# Tuning a nanobody against a bacteriocin immunity protein

The surface this nanobody covers is largely helical, with leucine, isoleucine and methionine set among polar and positively charged side chains. It belongs to a bacteriocin immunity protein from Liquorilactobacillus. All structures and binding outcomes here are computed, and none comes from an experiment.

Target sequence: MKWYSGGKERGDEAIKIIEELLVELKSNVDNEPLENILLSYKNEIMSKSYSIPLLFNRMNLEISKTIRNHGIKLSDVESKKLKELMNLSNIRYGY

Starting nanobody: QVQLVESGGGLVQPGGSLRLSCAASGFTLSDAIMGWYRQAPGKQRELVARFITEDFLLYADSVKGRFTISGDNAKNTVYLQMNSLKPEDTAVYYCNAQSLSDRSPYGFYDYWGQGTQVTVSS

The two are predicted to dock like this:
Amino acid sequence: MKWYSGGKERGDEAIKIIEELLVELKSNVDNEPLENILLSYKNEIMSKSYSIPLLFNRMNLEISKTIRNHGIKLSDVESKKLKELMNLSNIRYGY
Amino acid sequence: QVQLVESGGGLVQPGGSLRLSCAASGFTLSDAIMGWYRQAPGKQRELVARFITEDFLLYADSVKGRFTISGDNAKNTVYLQMNSLKPEDTAVYYCNAQSLSDRSPYGFYDYWGQGTQVTVSS
Repeated sequence: MKWYSGGKERGDEAIKIIEELLVELKSNVDNEPLENILLSYKNEIMSKSYSIPLLFNRMNLEISKTIRNHGIKLSDVESKKLKELMNLSNIRYGY
Repeated sequence: QVQLVESGGGLVQPGGSLRLSCAASGFTLSDAIMGWYRQAPGKQRELVARFITEDFLLYADSVKGRFTISGDNAKNTVYLQMNSLKPEDTAVYYCNAQSLSDRSPYGFYDYWGQGTQVTVSS
């Protein structure tokens, strides 16, 4: 992955995963706090107003605290997609 | 003052096991997201495992099924159980704590321990 294209491509992939997650999460009202966080970060990624690596790190931390603080239980599909999203920042721990 | 102190590293043969501990002070584990990272010589630091809840854990693909992260709130300690160790697991292992903060310019604080060496060699 080229340095300059890596941030844009990861941003686009994050938006796609978030949109898929939002569809899945709406079947359970208990997921609303997580839906709100994901929607907020989708909008922030689309605005391109922050550095993508720092934004993803803050997003992952806020997702984590939301799941913990609200006792959110995810289906296997939701859990897998959320882990894919959160792992986008781990790929960027390379150079 | 926040401190993270890792222990449990050492030299082990391939196929062996080690258990790393990270004793935290200056904050309660429930106030932070805890994880383990590792750094091999000449490589970037990489995520190994992150503890979010007992039912939601992240692992690097290279360690899934072999490593288990866990926490003990009463001891304010996070553990990494490492089984079926391979030479590729040789690295310095770091405990990490992250917390959200409006006072940080990045919106979070990031704390690291000193690291503990794990060497897997015949």

Numbering runs sequentially along each chain, without an antibody scheme. Every mutation is in the nanobody, and each mutant is built on and compared with the baseline, the best design so far.

1. What happens with histidine in place of both Arg50 and Leu100? Arg50 grazes the target's Asn60, while Leu100, in CDR3, rests against its Arg58, Leu61 and Glu62. Predicted affinity falls sharply, and no reliable binding pose emerges. Histidine may be too polar to replace the leucine, but either mutation could be responsible.

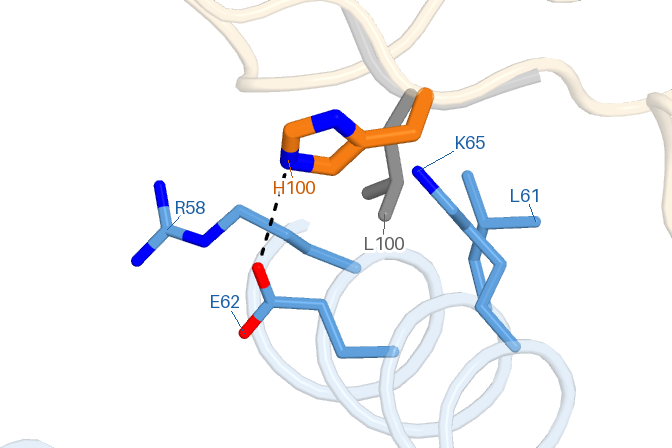
Histidine (orange) in place of Leu100 (gray), with target residues Arg58, Leu61, Glu62 and Lys65 in blue. In every panel, a dashed line is a polar contact in that particular model; some don't hold up in repeat predictions, and the text doesn't count them.

2. How about histidine in place of Ile52 and valine in place of Leu100? Ile52, in CDR2, touches the target's Ser64 and Ile67 and makes a backbone hydrogen bond to Arg68; Leu100 covers the area around target Leu61. The mutant ranks far worse and cannot be placed with confidence. Added polarity at one site and shorter reach at the other may loosen the packing.

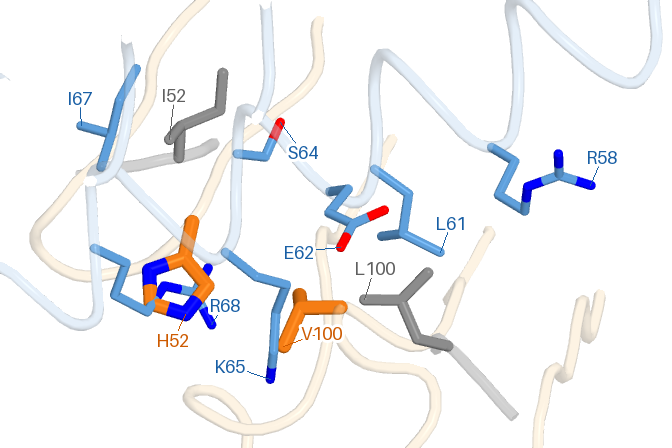
Histidine 52 and valine 100, overlaid on the baseline pose near target Leu61, Ser64, Ile67 and Arg68.

3. What does tryptophan in place of Ile33 do, together with arginine in place of Phe108? Ile33, in CDR1, meets the target's Leu61, Ser64 and Lys65, and Phe108, in CDR3, meets its Asn57, Arg58 and Leu61. There is a large fall in predicted affinity, with no dependable pose. Extra bulk, new charge or both plausibly disrupt the nonpolar cover over Leu61.

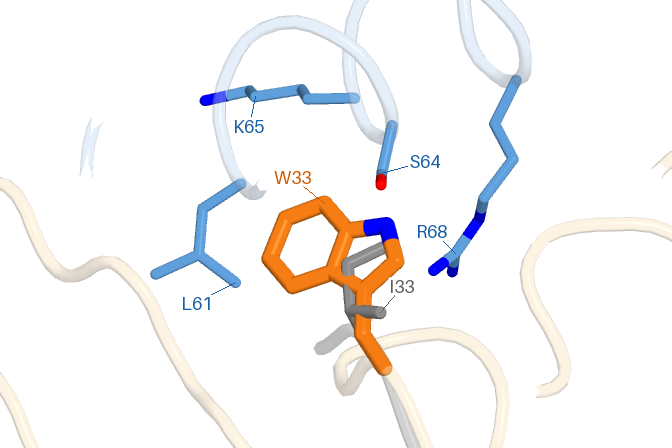
Tryptophan in place of Ile33, beside target Leu61, Ser64, Lys65 and Arg68.

4. How does the design fare with tryptophan in place of Leu58 and leucine in place of Tyr106? Leu58, in CDR2, lies against the target's Lys83 and Met86, and Tyr106, in CDR3, against its Leu54. It ranks worse. Leu106 keeps the Leu54 contact, but Trp58 shifts to target Asn87 and Asn90, and binder Ala32 loses its backbone hydrogen bond to target Arg68. The large ring may not fit where leucine sits.

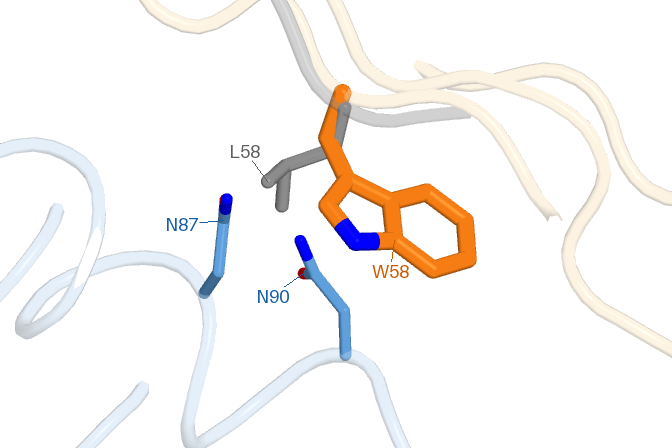
Tryptophan in place of Leu58 near target Asn87 and Asn90, with the old binder overlaid on the new pose.

5. Does asparagine in place of Asp31 matter? This CDR1 aspartate makes a backbone hydrogen bond to the target's Lys65. Predicted affinity is essentially unchanged, so the baseline stays. Asn31 only brushes target Lys65 and Arg68, and binder Gln44 picks up target Arg92. The negative charge here appears to contribute little.

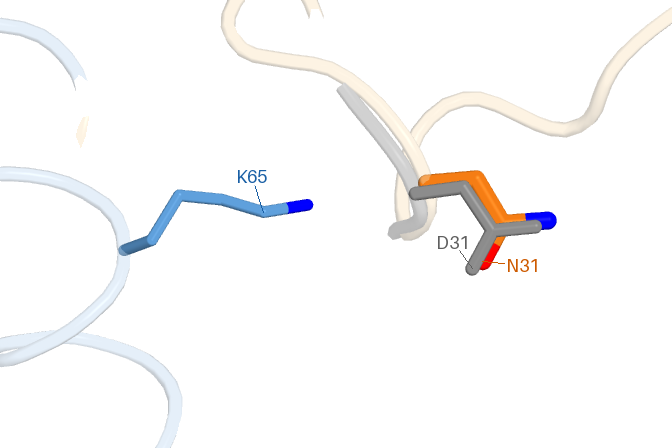
Asparagine in place of Asp31, next to target Lys65.

6. What comes of glutamate in place of Phe56 and lysine in place of Phe108? Phe56, in CDR2, nestles among the target's Ile67, Leu74, Ser79, Leu82, Lys83 and Met86, while Phe108 helps cover its Leu61. The pair ranks far worse, leaving the pose uncertain. Burying charge against such nonpolar neighbors is probably costly, though the two effects cannot be separated.

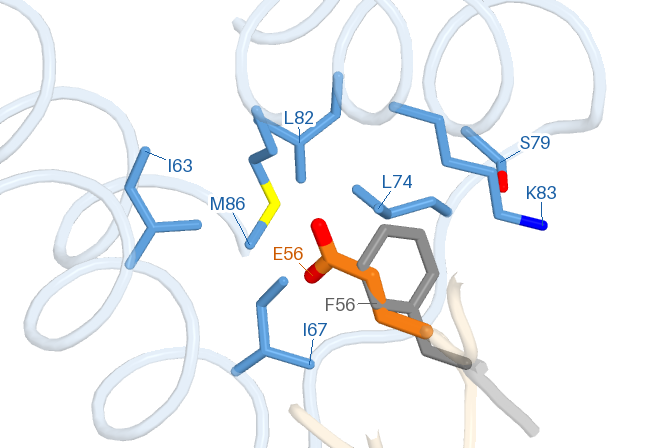
Glutamate in place of Phe56, overlaid on the baseline pose among target Ile67, Leu74, Leu82 and Met86.

7. What if CDR3 carries tyrosine in place of Gln98 and glutamate in place of Gly107? Gln98 hydrogen-bonds to the target's Asn57 and touches its Leu61; Gly107 skims its Arg58. Predicted affinity falls steeply, and no convincing complex forms in the model. Both replacements are larger, so crowding of the loop is one possibility.

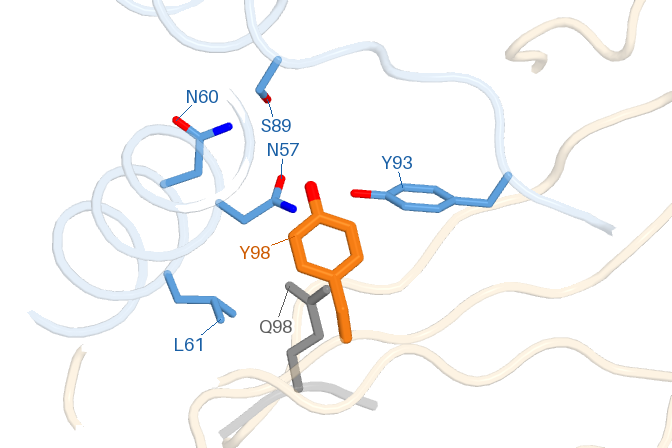
Tyrosine in place of Gln98, with target Asn57, Asn60, Leu61, Ser89 and Tyr93.

8. What about methionine in place of Ile33 and glycine in place of Gln98? Both old residues touch the target's Leu61, with Ile33 also reaching its Ser64 and Lys65, and Gln98 bonding to its Asn57. Predicted affinity rises, and this mutant becomes the baseline. Met33 lies along target Asn60, Leu61 and Ser64, Gly98 hardly meets Leu61, and binder Phe108 gains target Leu54. Glycine may make room for the flexible methionine, but the gain belongs to the pair.

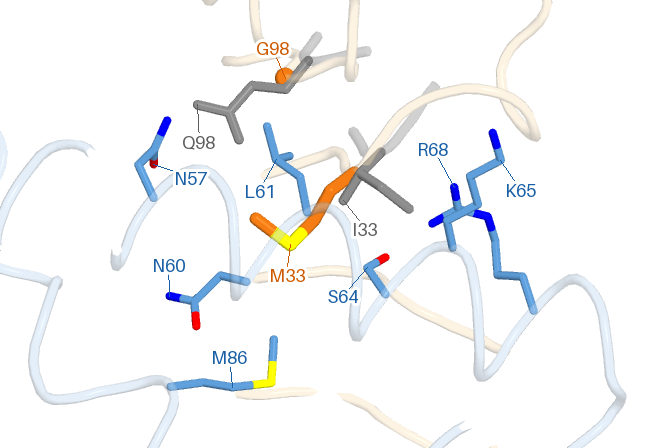
Methionine 33 and glycine 98, near target Asn57, Asn60, Leu61 and Ser64.

9. What is the effect of valine in place of Leu58? In this baseline, the leucine leans on the target's Lys83. The mutant ranks far worse, with no trustworthy pose. The shorter, branched valine may remove support that this particular baseline needs.

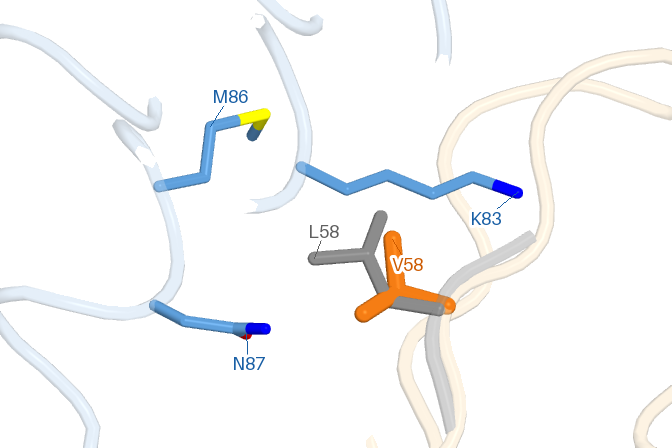
Valine in place of Leu58, overlaid on the baseline pose by target Lys83, Met86 and Asn87.

10. How do phenylalanine in place of Leu29 and tyrosine in place of Arg50 fare? Leu29, in CDR1, has no consistent target contact, while Arg50, in CDR2, now hydrogen-bonds to the target's Asn90 and Met86 backbone. The mutant ranks better, and both mutations carry forward. Phe29 makes a backbone hydrogen bond to target Arg68 as binder Ser30 loses its own. Tyr50 lightly touches target Leu61 and Ser64, and binder Met33 trades target Asn60 for Lys65 and Arg68. A resettled CDR1 could explain the gain, as could less positive charge facing a basic surface.

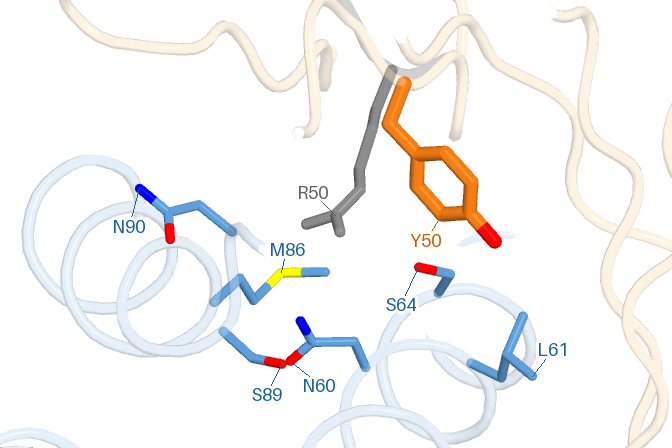
Tyrosine in place of Arg50, with target Leu61, Ser64, Met86 and Asn90.

11. What follows from leucine in place of Ala32 and tyrosine in place of Leu58? Ala32 has a backbone hydrogen bond to the target's Arg68, and Leu58 now contacts its Lys83, Met86 and Asn87. Predicted affinity falls. Leu32 keeps the bond, but Tyr58 retains only Asn87, and the binder's framework loses backbone hydrogen bonds to target Asn90 and Arg92. As with tryptophan, a ring at 58 may push the binder out of position.

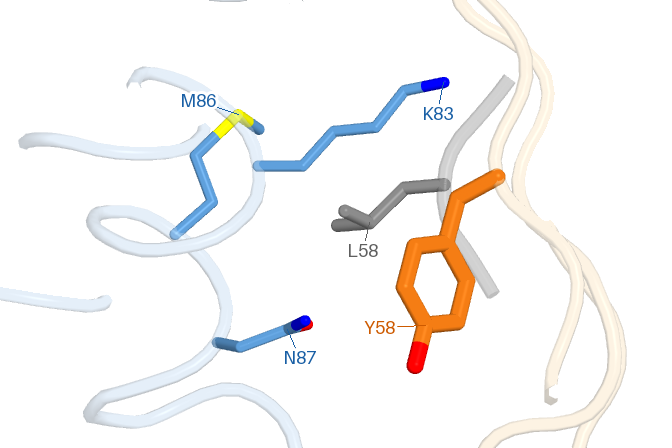
Tyrosine in place of Leu58, beside target Lys83, Met86 and Asn87.

12. What about threonine in place of Met33 and methionine in place of Thr53? Met33 spans the target's Leu61, Ser64, Lys65 and Arg68, and Thr53, in CDR2, also touches that arginine. This combination ranks far worse and has no clear binding position. Threonine may be too short at 33, or methionine may crowd Arg68.

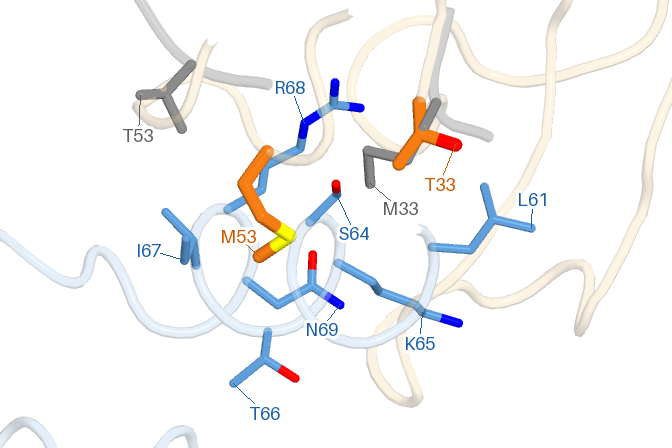
Threonine 33 and methionine 53, overlaid on the baseline pose near target Leu61, Ser64, Lys65 and Arg68.

13. How does threonine in place of Ser99 compare? This CDR3 serine makes only glancing contact with the target's Leu61. The ranking holds about level, and the baseline is kept. Thr99 is just as peripheral, so its extra methyl group seems to add little, despite some contact shifts elsewhere.

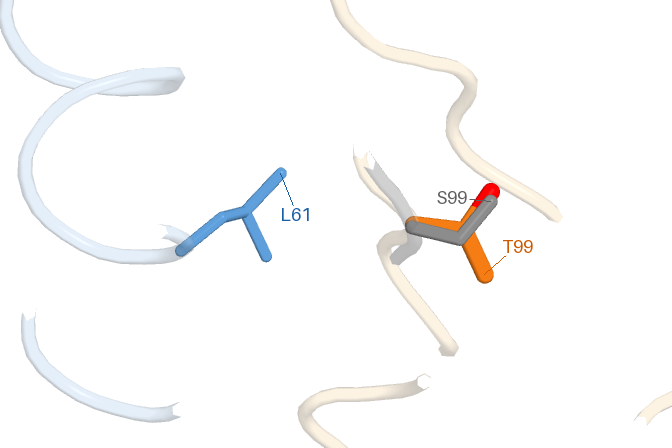
Threonine in place of Ser99, near target Leu61.

14. What does aspartate in place of Met33 do? The methionine touches the target's Leu61 and Ser64 and its positively charged Lys65 and Arg68. Predicted affinity falls. Asp33 keeps Leu61, hydrogen-bonds to Ser64 and forms a salt bridge with Arg68, but binder Ala32 and Ile52 lose their backbone bonds to that arginine, and Ile52 leaves target Ile67. The new bonds apparently do not repay those losses and the cost of stripping water from a charge.

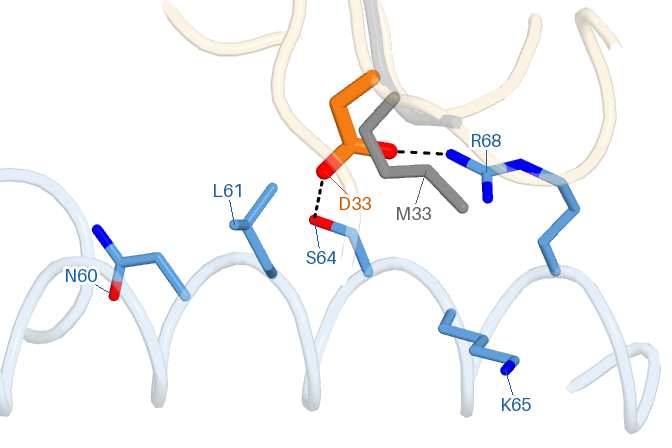
Aspartate in place of Met33, with target Leu61, Ser64, Lys65 and Arg68.

15. What happens with phenylalanine in place of Ile52 and isoleucine in place of Leu100? Ile52 sits against the target's Ser64, Ile67 and Met86 and bonds to its Arg68, while Leu100 meets its Leu61 and Glu62. The mutant ranks far worse, and its pose is unresolved. Both mutations keep nonpolar character, which suggests that shape matters at one or both sites.

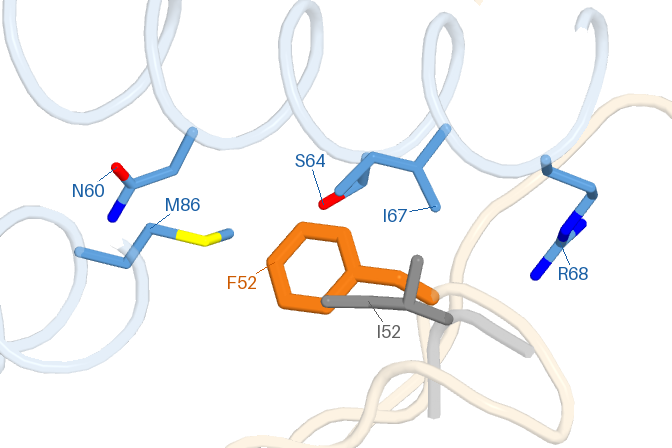
Phenylalanine in place of Ile52, overlaid on the baseline pose by target Ser64, Ile67, Arg68 and Met86.

16. How does CDR3 respond to proline in place of Leu100 and serine in place of Asp110? Leu100 contacts the target's Leu61 and Glu62, and Asp110 forms a salt bridge with its Arg92. Predicted affinity falls a long way, without a reliable pose. Proline may distort the loop, and serine cannot supply the charge for that bridge.

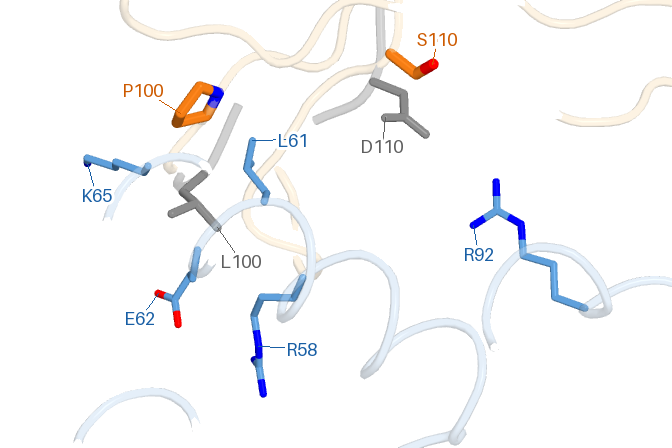
Proline 100 and serine 110, with target Leu61, Glu62 and Arg92.

17. What does valine in place of Leu58 do on the present baseline? Here the leucine touches the target's Lys83, Met86 and Asn87. The mutant ranks better and becomes the baseline. Val58 only skims those residues, while binder Tyr50 hydrogen-bonds to target Asn60, binder Met33 regains Asn60, and binder Gln39 reaches target Tyr95. The same mutation ranks far worse in mutant 9, whose baseline differs only at 29 and 50. With Phe29 and Tyr50 present, a smaller side chain may let the binder settle differently.

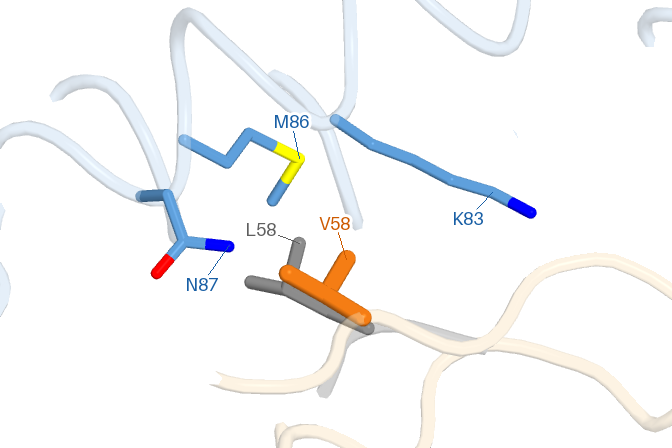
Valine in place of Leu58, beside target Lys83, Met86 and Asn87.

Mutant 17 is the best design overall. It carries Phe29, Met33, Tyr50, Val58 and Gly98, ranks far better than the start, and has a confidently predicted interface.

Final sequence: QVQLVESGGGLVQPGGSLRLSCAASGFTFSDAMMGWYRQAPGKQRELVAYFITEDFLVYADSVKGRFTISGDNAKNTVYLQMNSLKPEDTAVYYCNAGSLSDRSPYGFYDYWGQGTQVTVSS

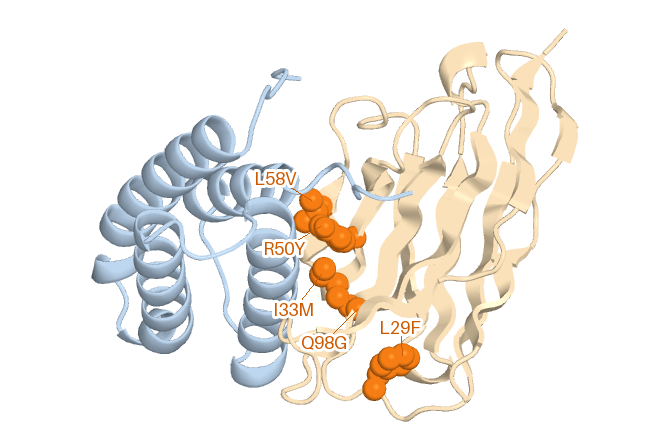
The final complex, with the target pale blue, the binder pale orange and side chains that differ from the start as orange spheres.

## What this target wants from a binder

The predictions favor well-fitted nonpolar side chains on two patches. Binder Met33, Leu100 and Phe108 surround the target's Leu61, while binder Ile52 and Phe56 cover the patch formed by its Ile67, Leu74, Leu82 and Met86.

Polar contacts border these patches. Binder Ala32 makes a backbone hydrogen bond to target Arg68, and binder Tyr50 bonds to target Asn60. The binder's acidic Asp55 and Asp110 pair with target Lys73 and Arg92. Its framework, including Tyr37, Arg45, Leu47 and Trp112, holds the target's tail from Asn90 to Tyr95, although no mutant probes those framework positions.

The predictions argue against aspartate at binder position 33 and, less directly, large rings at 58. Every mutant altering 52, 56, 100 or 108 ranks far worse, so these are best left alone, with the caveat that each was changed only in a pair. The favored mutations are best kept together: methionine at 33 with glycine at 98, and valine at 58 with Phe29 and Tyr50.